Mutating a minibinder against a DUF922 domain-containing protein

The starting design was a 72-residue minibinder modelled against a DUF922 domain-containing protein from Roseibium sp. RKSG952, with two of its strands lying along the target's strands. All structures and effects on binding here were computed, not measured.

Target sequence: MKYTEMLNQIKTRGPKGHAAVTEWNVSWDWKCRVSLDVKTTYPQHVNLEGLSTSQKVSWHEFLSKLRLHENFHKFDGIQAARDVSDNWCLGARFIIKYWIAQSEILDLRTDHGRTDGVVLKL

Starting binder: LPLDLDGGLVEESVRIVYLPNGNPLEPVYTVRPLTPAERAAAAADDDDDDAEEDAPPPGPAAGSITFRSRSR

Computed backbone of the complex, before any changes:
């Protein structure tokens, strides 16, 4: 895909669209076996032929920053599951909602990662 | 909505199970491309972060909660 087309897709789907989605689930049973499932959806590898060296660097930097931001959400899910397990599933819903709030606050404070560098540079 | 560039979308997953004694099982990691139907469904998603309580697993005192975030 040409770099200008990549920029156009981000602009048209872009500030109000999403480059990635992270979903996590915490589930527990009566024996307090706690399961964490995390799924993160990213843009697949694009054909980088025809991009300049600078444009390839900008793309890889964007992907790196995007992955870093999603890793913060992944970390919140991991902490939620660990805390639920460490507390013998007592107050599991409260614990999970605390970590949900941390992920929501992160997205509000960073404008879904944009202020942390999740931006494809021109 | 994840960007759907020419290369499509990829899902990376991890599953961790914590036993009642506090020891986690070895994490399971997978990577797979999304199908065309999954790509279409992802494109229809809302912009906001959200959370919902799921139908619980079978059994007393069980629960399940899902969080979704959306990034640029």
């Amino acid at each position: 895909m040409k770099y200008t087309e990549m920029l156009n897709q981000i602009k048209t789907r872009g500030p109000k669209g999403h480059a990635a989605v992270t979903e996590w689930n915490v589930s527990w049973d009566w024996k307090c076996r706690v399961s964490l499932d995390v799924k993160t959806t990213y843009p697949q590898h694009v054909n980088l032929e025809g991009l300049s060296t600078s444009q390839k660097v900008s793309w890889h930097e964007f992907l790196s920053k995007l992955r870093l931001h999603e890793n913060f959400h992944k970390f919140d899910g991991i902490q939620a599951a660990r805390d639920v397990s460490d507390n013998w599933c007592l107050g599991a819903r409260f614990i999970i909602k605390y970590w949900i709030a941390q992920s929501e606050i992160l997205d509000l404070r960073t404008d879904h990662g944009r202020t942390d560098g999740v931006v494809l540079k021109l | 909505l994840p960007l759907d560039l020419d290369g499509g979308l990829v899902e990376e997953s991890v599953r961790i199970v914590y036993l009642p004694n506090g020891n986690p099982l070895e994490p399971v990691y997978t990577v797979r491309p999304l199908t065309p139907a999954e790509r279409a469904a992802a494109a229809a998603d809302d912009d906001d972060d959200d959370a919902e309580e799921d139908a619980p697993p079978p059994g007393p005192a069980a629960g399940s909660i899902t969080f979704r975030s959306r990034s640029r």

The binder strand from Val10 to Tyr18 paired with the target's backbone from Tyr42 back to Val34. Another, around binder Gly63 to Ser71, followed target Trp28 back to Ala19, while the binder's N-terminal loop rested on the target's first helix. Each design was compared with its parent, the best design up to that point. Below, mutated residues always belong to the binder, and the residues they touch belong to the target.

The first design had phenylalanine in place of Leu34, which lay against Thr41, and threonine in place of Arg72, which sat beside the similarly charged Arg114. Predicted affinity fell. Phe34 still met Thr41 and Thr72 made a backbone hydrogen bond with His112, so the contacts offered no clear explanation.

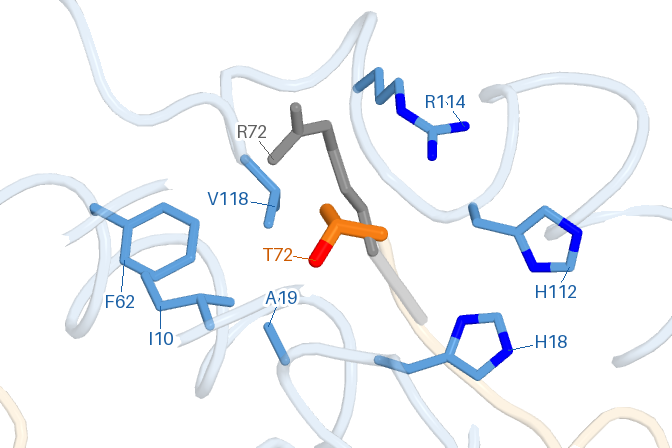
Threonine in place of Arg72 near target His112 and Arg114, with the old side chain gray, the new one orange and target residues blue. The close-ups each come from a single predicted structure, whose polar contacts are dashed; the text counts only contacts that most of the models share.

Again from the start came tyrosine in place of Leu3, which touched Ile10, and arginine in place of Val10, which paired with Tyr42 and touched Gln44. The modelled interaction got much weaker. Tyr3 moved to Glu5, Met6 and Gln9, while Arg10 kept valine's contacts. Arginine may have suited the strand less than a β-branched valine, but neither mutation was tested alone.

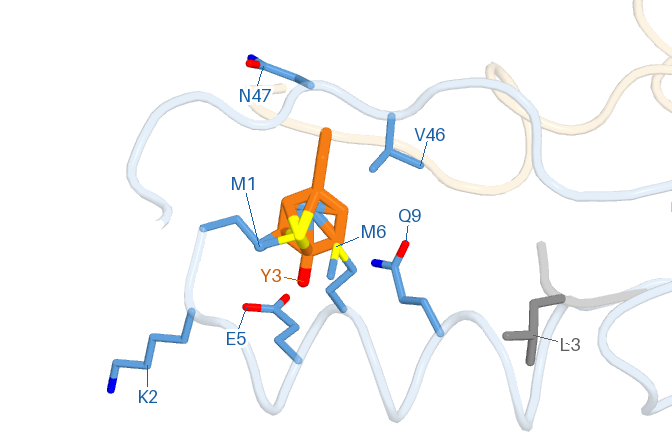
Tyrosine in place of Leu3, with target Glu5, Met6 and Gln9.

Another design used asparagine in place of Val10, glutamine in place of Ser13 (against Lys39), threonine in place of Pro20 (grazing Lys31 to Arg33) and methionine in place of Pro60 (against Trp30). It ranked far lower and could not be placed reliably on the target. Asparagine is a poor strand former and losing prolines can loosen loops, though both explanations were guesses.

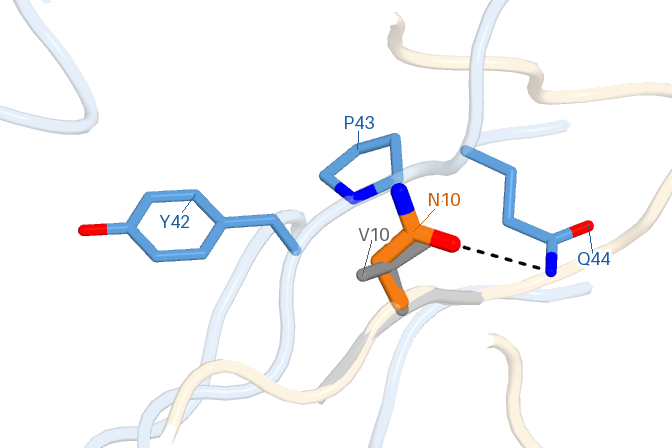
Asparagine in place of Val10, with target Tyr42, Pro43 and Gln44.

Next came phenylalanine in place of Leu3, leucine in place of Ala42, isoleucine in place of Ala62 and glutamine in place of Arg72. Leu3 had met Ile10 and Arg72 had faced Arg114, while the alanines contributed little. This design was predicted to bind more tightly and became the parent. Phe3 spread over the first helix and Val46, Leu42 reached Val21, Ile62 lay along Trp28 to Trp30, and Gln72 hydrogen-bonded to Arg114. More buried nonpolar surface and less charge repulsion could both have contributed.

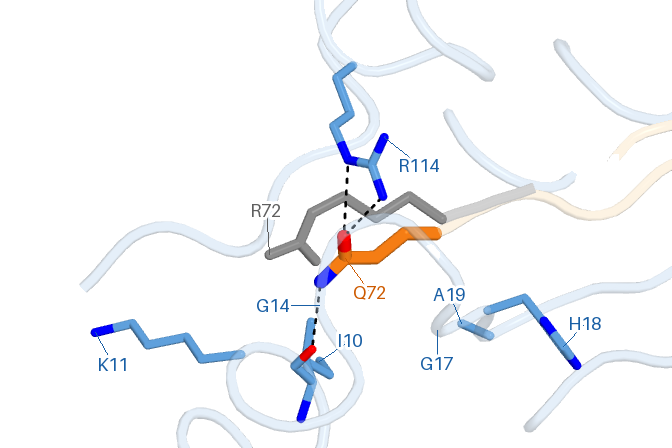
Glutamine in place of Arg72, with target Ile10 and Arg114.

Onto that went proline in place of Asp49, which sat near the acidic Asp107, and valine in place of Ala51, which touched Ile100. Predicted affinity rose, making this the new parent. Pro49 had no lasting contact and Val51 stayed on Ile100. The pair probably relieved repulsion and covered a hydrophobic helix residue better, although their shares could not be separated.

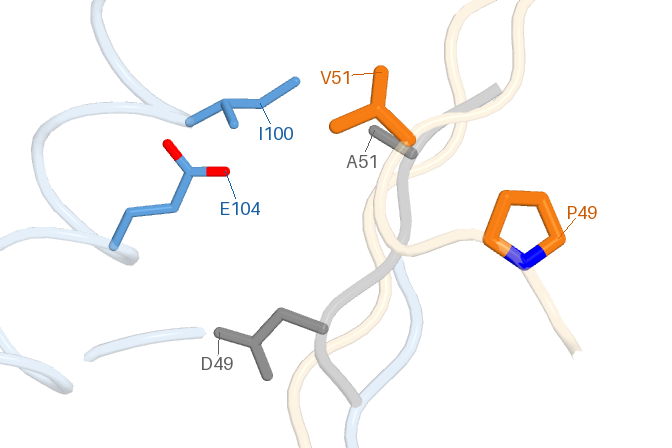
Proline in place of Asp49 and valine in place of Ala51, with target Ile100 and Glu104.

The following design took isoleucine in place of Val10, now against Tyr42, Gln44 and His45, and valine in place of Ala61, which skimmed Ser27 to Asp29. The modelled interaction got weaker. Val61 gained nothing, Ile10 lost His45, and binder Gly8 lost its backbone bond to that histidine. Even one extra carbon may have unsettled this end of the strand.

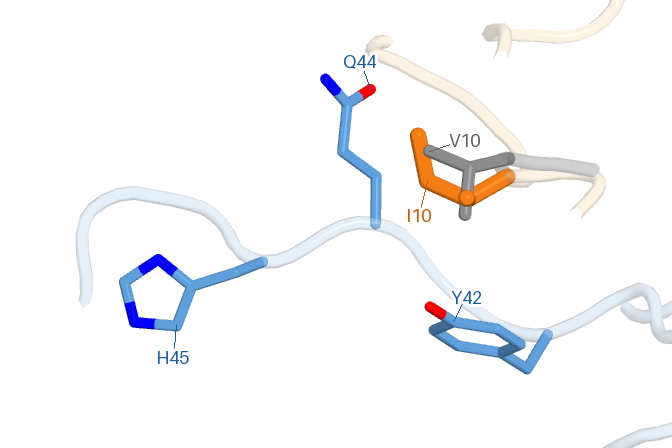
Isoleucine in place of Val10, with target Tyr42, Gln44 and His45.

One design combined leucine in place of Glu12, glutamine in place of Arg70, asparagine in place of Ser71 and leucine in place of Gln72. The old side chains had engaged Tyr42 and Arg67, His18, Glu70, and Arg114, respectively. It ranked lower. The three C-terminal replacements all found partners, including His69 for Asn71 and Phe62 for Leu72, but Leu12 kept only its backbone pairing. Losing the salt bridge to Arg67 was a plausible cost.

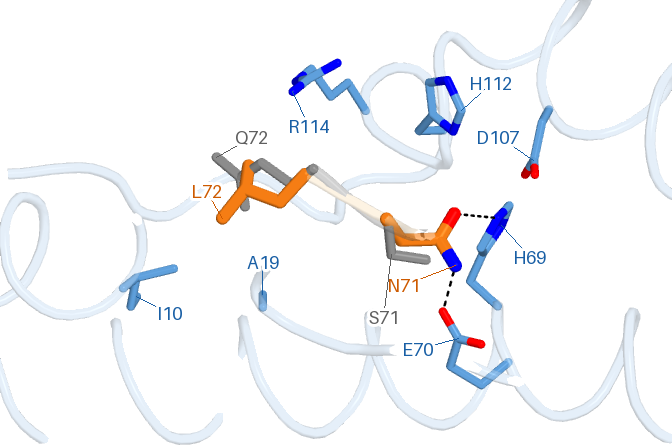
Asparagine in place of Ser71 and leucine in place of Gln72, with target Ala19, His69, Glu70 and Arg114.

Then came tryptophan in place of Glu11, arginine in place of Leu19, tyrosine in place of Asp45 and arginine in place of Ser71. Glu11 had formed a salt bridge with Lys39, and Ser71 had bonded to Ala19, Ala20 and Glu70; the other two were peripheral. Predicted affinity fell sharply, and no dependable pose emerged. Arginine may have been too long for the serine's site, but the cause remained uncertain.

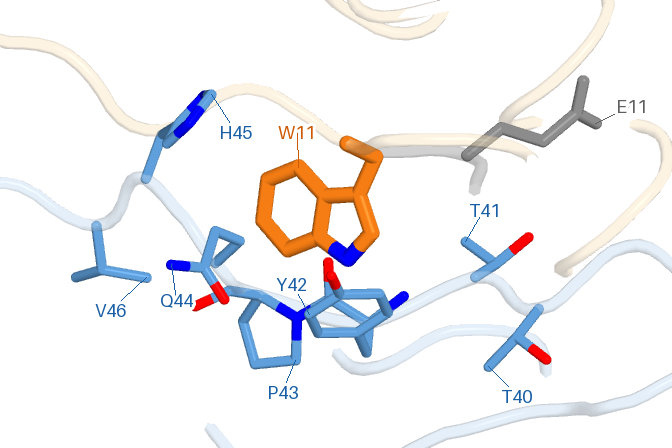
Tryptophan in place of Glu11, overlaid on the parent's pose near target Thr40 to Val46.

A further design had asparagine in place of Asp4, alanine in place of Pro20, valine in place of Thr66 and proline in place of Phe67. The first three had met Arg13, Lys31, and Glu23 and Asn25, respectively, while Phe67 lay against Trp24, Ile100, Ser103 and Glu104. The design was predicted to bind far more weakly. The Arg13 salt bridge became a hydrogen bond, and Val66 lost the hydrogen bond to Asn25. Pro67 still touched Trp24 and Ile100, but lacking a backbone NH, it probably strained the strand pairing.

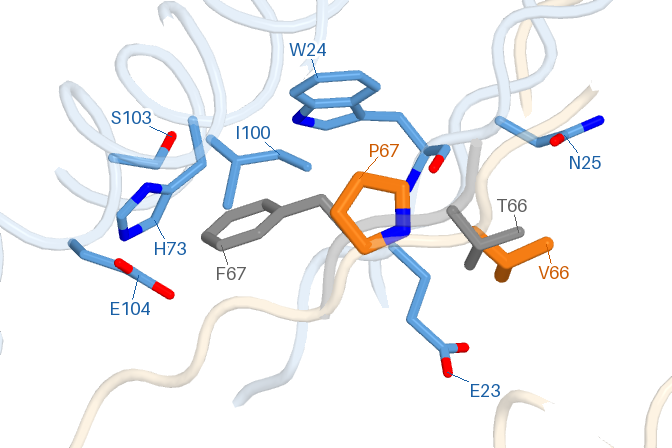
Proline in place of Phe67 and valine in place of Thr66, with target Trp24, Asn25 and Ile100.

The parent also received alanine in place of Leu9, nestled among Pro15 and Thr41 to Pro43, and glutamine in place of Glu53, which bridged Arg93 and Lys97. These mutations were expected to hurt. Ala9 hardly reached the target and Gln53 held no partner, so lost hydrophobic burial and lost charge pairing were both likely causes.

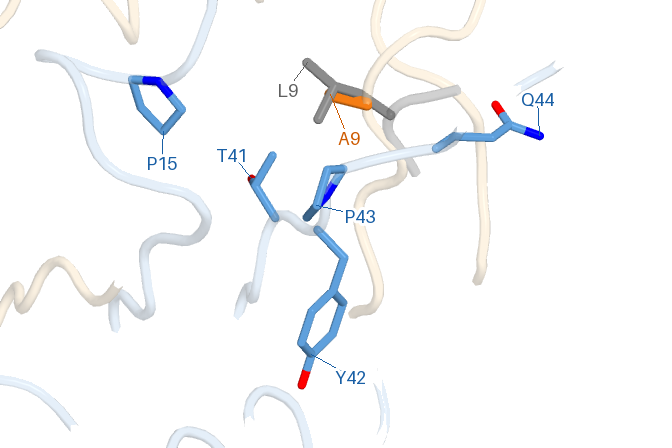
Alanine in place of Leu9, with target Pro15, Thr41, Tyr42 and Pro43.

Next was leucine in place of Phe3, by now touching Met1, Met6, Gln9, Val46, Leu48, Leu51 and Trp59, with arginine in place of Tyr18, which covered Val34, Ala81, Arg82 and Ser85. The modelled interaction weakened. Leu3 retained only Val46, and Arg18 put a positive charge beside Arg82. Either surface may have preferred its aromatic ring.

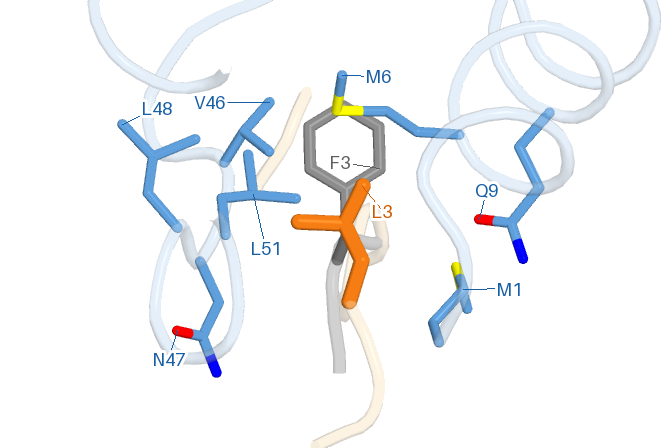
Leucine in place of Phe3, with target Met1, Met6, Val46, Leu48 and Leu51.

Another design carried glutamate in place of Asp46, which met Lys16 and His18, and methionine in place of the lightly engaged Ala61. Predicted affinity was essentially unchanged, and the parent was kept. Glu46 let go of the target while Met61 settled on Ser27 to Asp29. The effects may have cancelled, or both may have been minor.

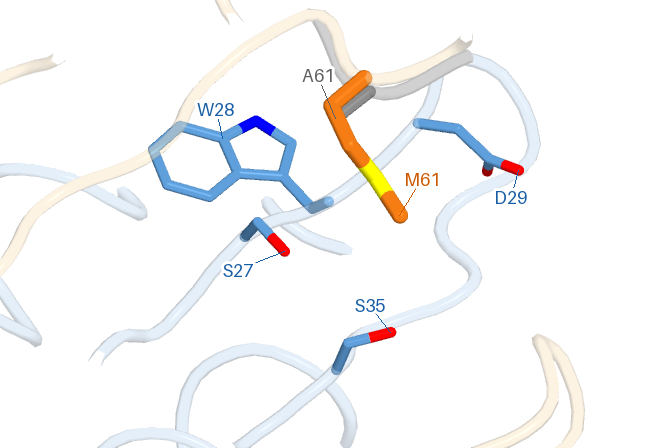
Methionine in place of Ala61, with target Ser27, Trp28 and Asp29.

The next set was glutamine in place of Tyr18, methionine in place of Ile62, leucine in place of Ser69 and methionine in place of Gln72. Tyr18 had spanned Val34 and the Ala81 helix, Ile62 had lined Trp28 to Trp30, Ser69 had hydrogen-bonded to His73 and Asp107, and Gln72 had touched Arg114. The design ranked much lower. Met62 preserved its contacts and Met72 shifted to Phe62, but Gln18 rested only on Ser85 and Leu69 lost both side-chain hydrogen bonds. Those losses seemed the likeliest reasons.

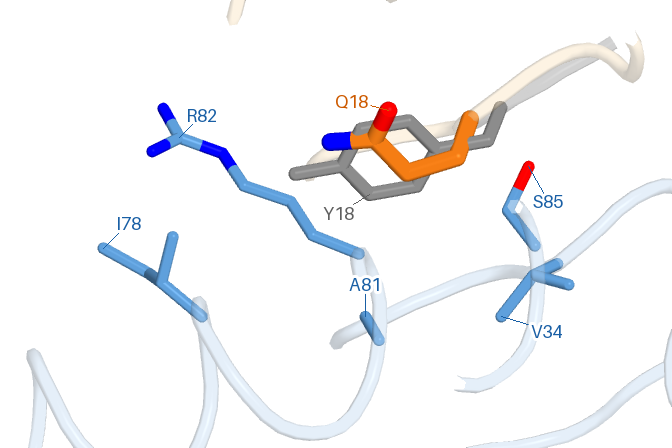
Glutamine in place of Tyr18, with target Val34, Ala81, Arg82 and Ser85.

Then came histidine in place of Asp4, tyrosine in place of Gly8, histidine in place of Glu11 and asparagine in place of Leu19. The acids had paired with Arg13 and Lys39, Gly8 had backbone bonds to Gln44 and His45, and Leu19 brushed Arg33. Predicted affinity dropped. Both salt bridges and the glycine's bonds disappeared, and binder Phe3 left Leu48 and Trp59, suggesting a disturbed N-terminal loop.

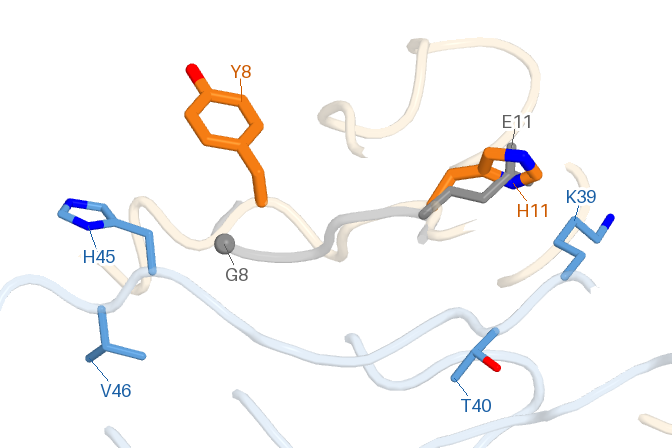
Tyrosine in place of Gly8 and histidine in place of Glu11, with target Lys39 and His45.

A separate design used alanine in place of Val14, glutamine in place of Arg15, isoleucine in place of Leu42 and histidine in place of Phe67. The old residues had touched, in order, Val38 and Lys74, Ser35 and Asp37, Pro15 and Lys16, and the Trp24 and Ile100 patch. It was predicted to bind more weakly. Ile42 held on, but Ala14 kept only backbone pairing, Gln15 lost the Asp37 salt bridge, and His67 brought a polar ring to a greasy site. Any of these three could have mattered.

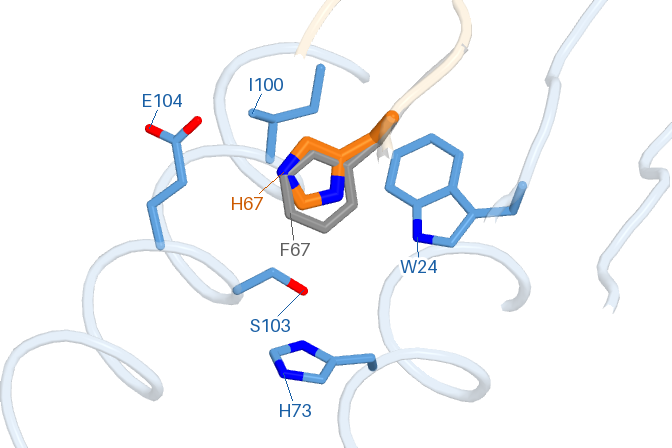
Histidine in place of Phe67, with target Trp24, Ile100, Ser103 and Glu104.

Another tried valine in place of Phe3, phenylalanine in place of Gly8, glutamate in place of Ala41 and tyrosine in place of Ile65. Phe3 and Gly8 had held the N-terminal loop down, Ala41 had a backbone bond to Lys16, and Ile65 met Arg93 and Ile96. The modelled interaction got weaker. Tyr65 added Trp28 and Lys97 and Phe8 found Pro43 and Val46, but Glu41 lost contact and Val3 scarcely reached the target. The gains apparently did not cover the losses.

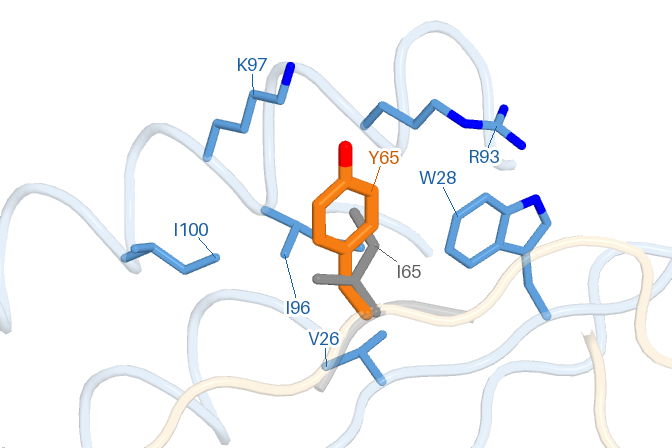
Tyrosine in place of Ile65, with target Trp28, Arg93, Ile96 and Lys97.

Alanine in place of Leu9, the neighbour of Pro15 and Pro43, was then paired with glutamine in place of Glu12, the partner of Tyr42 and Arg67. This ranked lower. Ala9 again made little contact, and Gln12 stayed against Tyr42 without the hydrogen bond or salt bridge. The site seemed to need glutamate's charge, though the alanine could have explained the result.

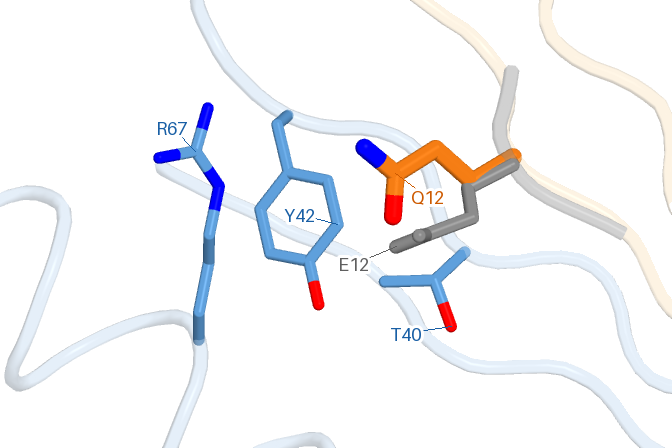
Glutamine in place of Glu12, with target Thr40, Tyr42 and Arg67.

Two conservative mutations followed: leucine in place of Phe3, on the patch around Met6 and Trp59, and isoleucine in place of Leu42, beside Pro15 and Lys16. They were expected to hurt. Leu3 touched only Met6 and Ile42 only Pro15. Once more, a smaller residue at position 3 appeared unable to span the patch.

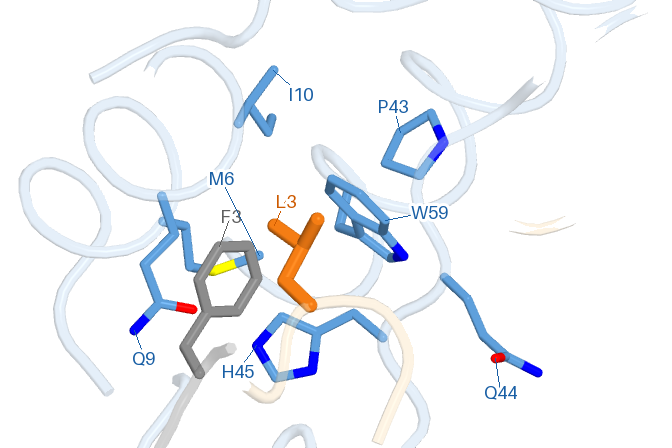
Leucine in place of Phe3, with target Met6, Gln9 and Trp59.

The parent was also given leucine in place of Glu11, the Lys39 partner, and isoleucine in place of Phe67, on Trp24 and Ile100. It ranked about level, so the parent stayed. Leu11 lay against Lys39 without a salt bridge, and Ile67 kept Trp24 and Ile100 while losing Ser103 and Glu104. That bridge looked dispensable, and a strand-friendly hydrophobe seemed sufficient at position 67.

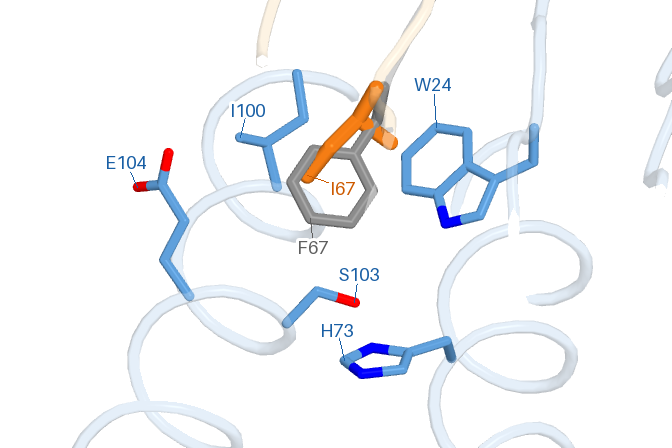
Isoleucine in place of Phe67, with target Trp24, Ile100, Ser103 and Glu104.

The best design was therefore the fifth, with binder Phe3, Leu42, Pro49, Val51, Ile62 and Gln72. It ranked far higher than the start and had a confidently predicted interface.

Final binder: LPFDLDGGLVEESVRIVYLPNGNPLEPVYTVRPLTPAERAALAADDDDPDVEEDAPPPGPAIGSITFRSRSQ

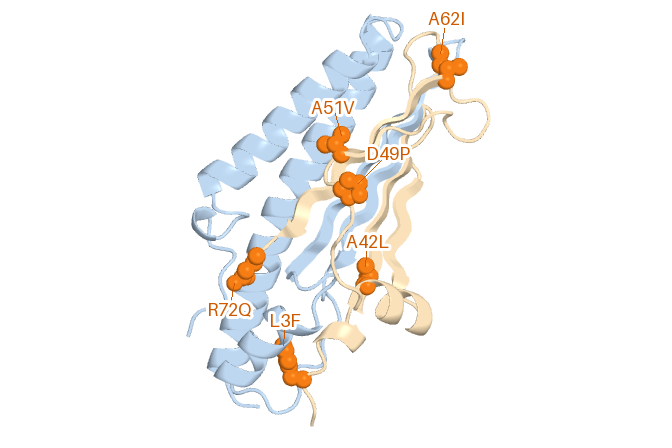
The final complex, with the target pale blue, the binder pale orange and the mutated side chains as orange spheres.

Since mutations always came in groups, each preference was an inference. The predictions favored two paired binder strands anchored by hydrophobic side chains: phenylalanine at 3 for the target's Met6 and Trp59 patch, leucine at 9 by Pro43, valine at 10 and 14, tyrosine at 18 over Val34 and Ala81, and phenylalanine or isoleucine at 67 on Trp24 and Ile100. Leucine at 42, valine at 51 and isoleucine at 62 added nonpolar cover.

They also favored binder Glu12 facing target Arg67, Arg15 facing Asp37, Glu53 facing Arg93 and Lys97, and serines at 69 and 71 for hydrogen bonding, while positions 11, 46 and 61 appeared more forgiving. They argued against like charges beside target Asp107 or Arg82, bulk at binder position 8, proline within a paired strand, and shrinking the anchors at 3, 9 and 18.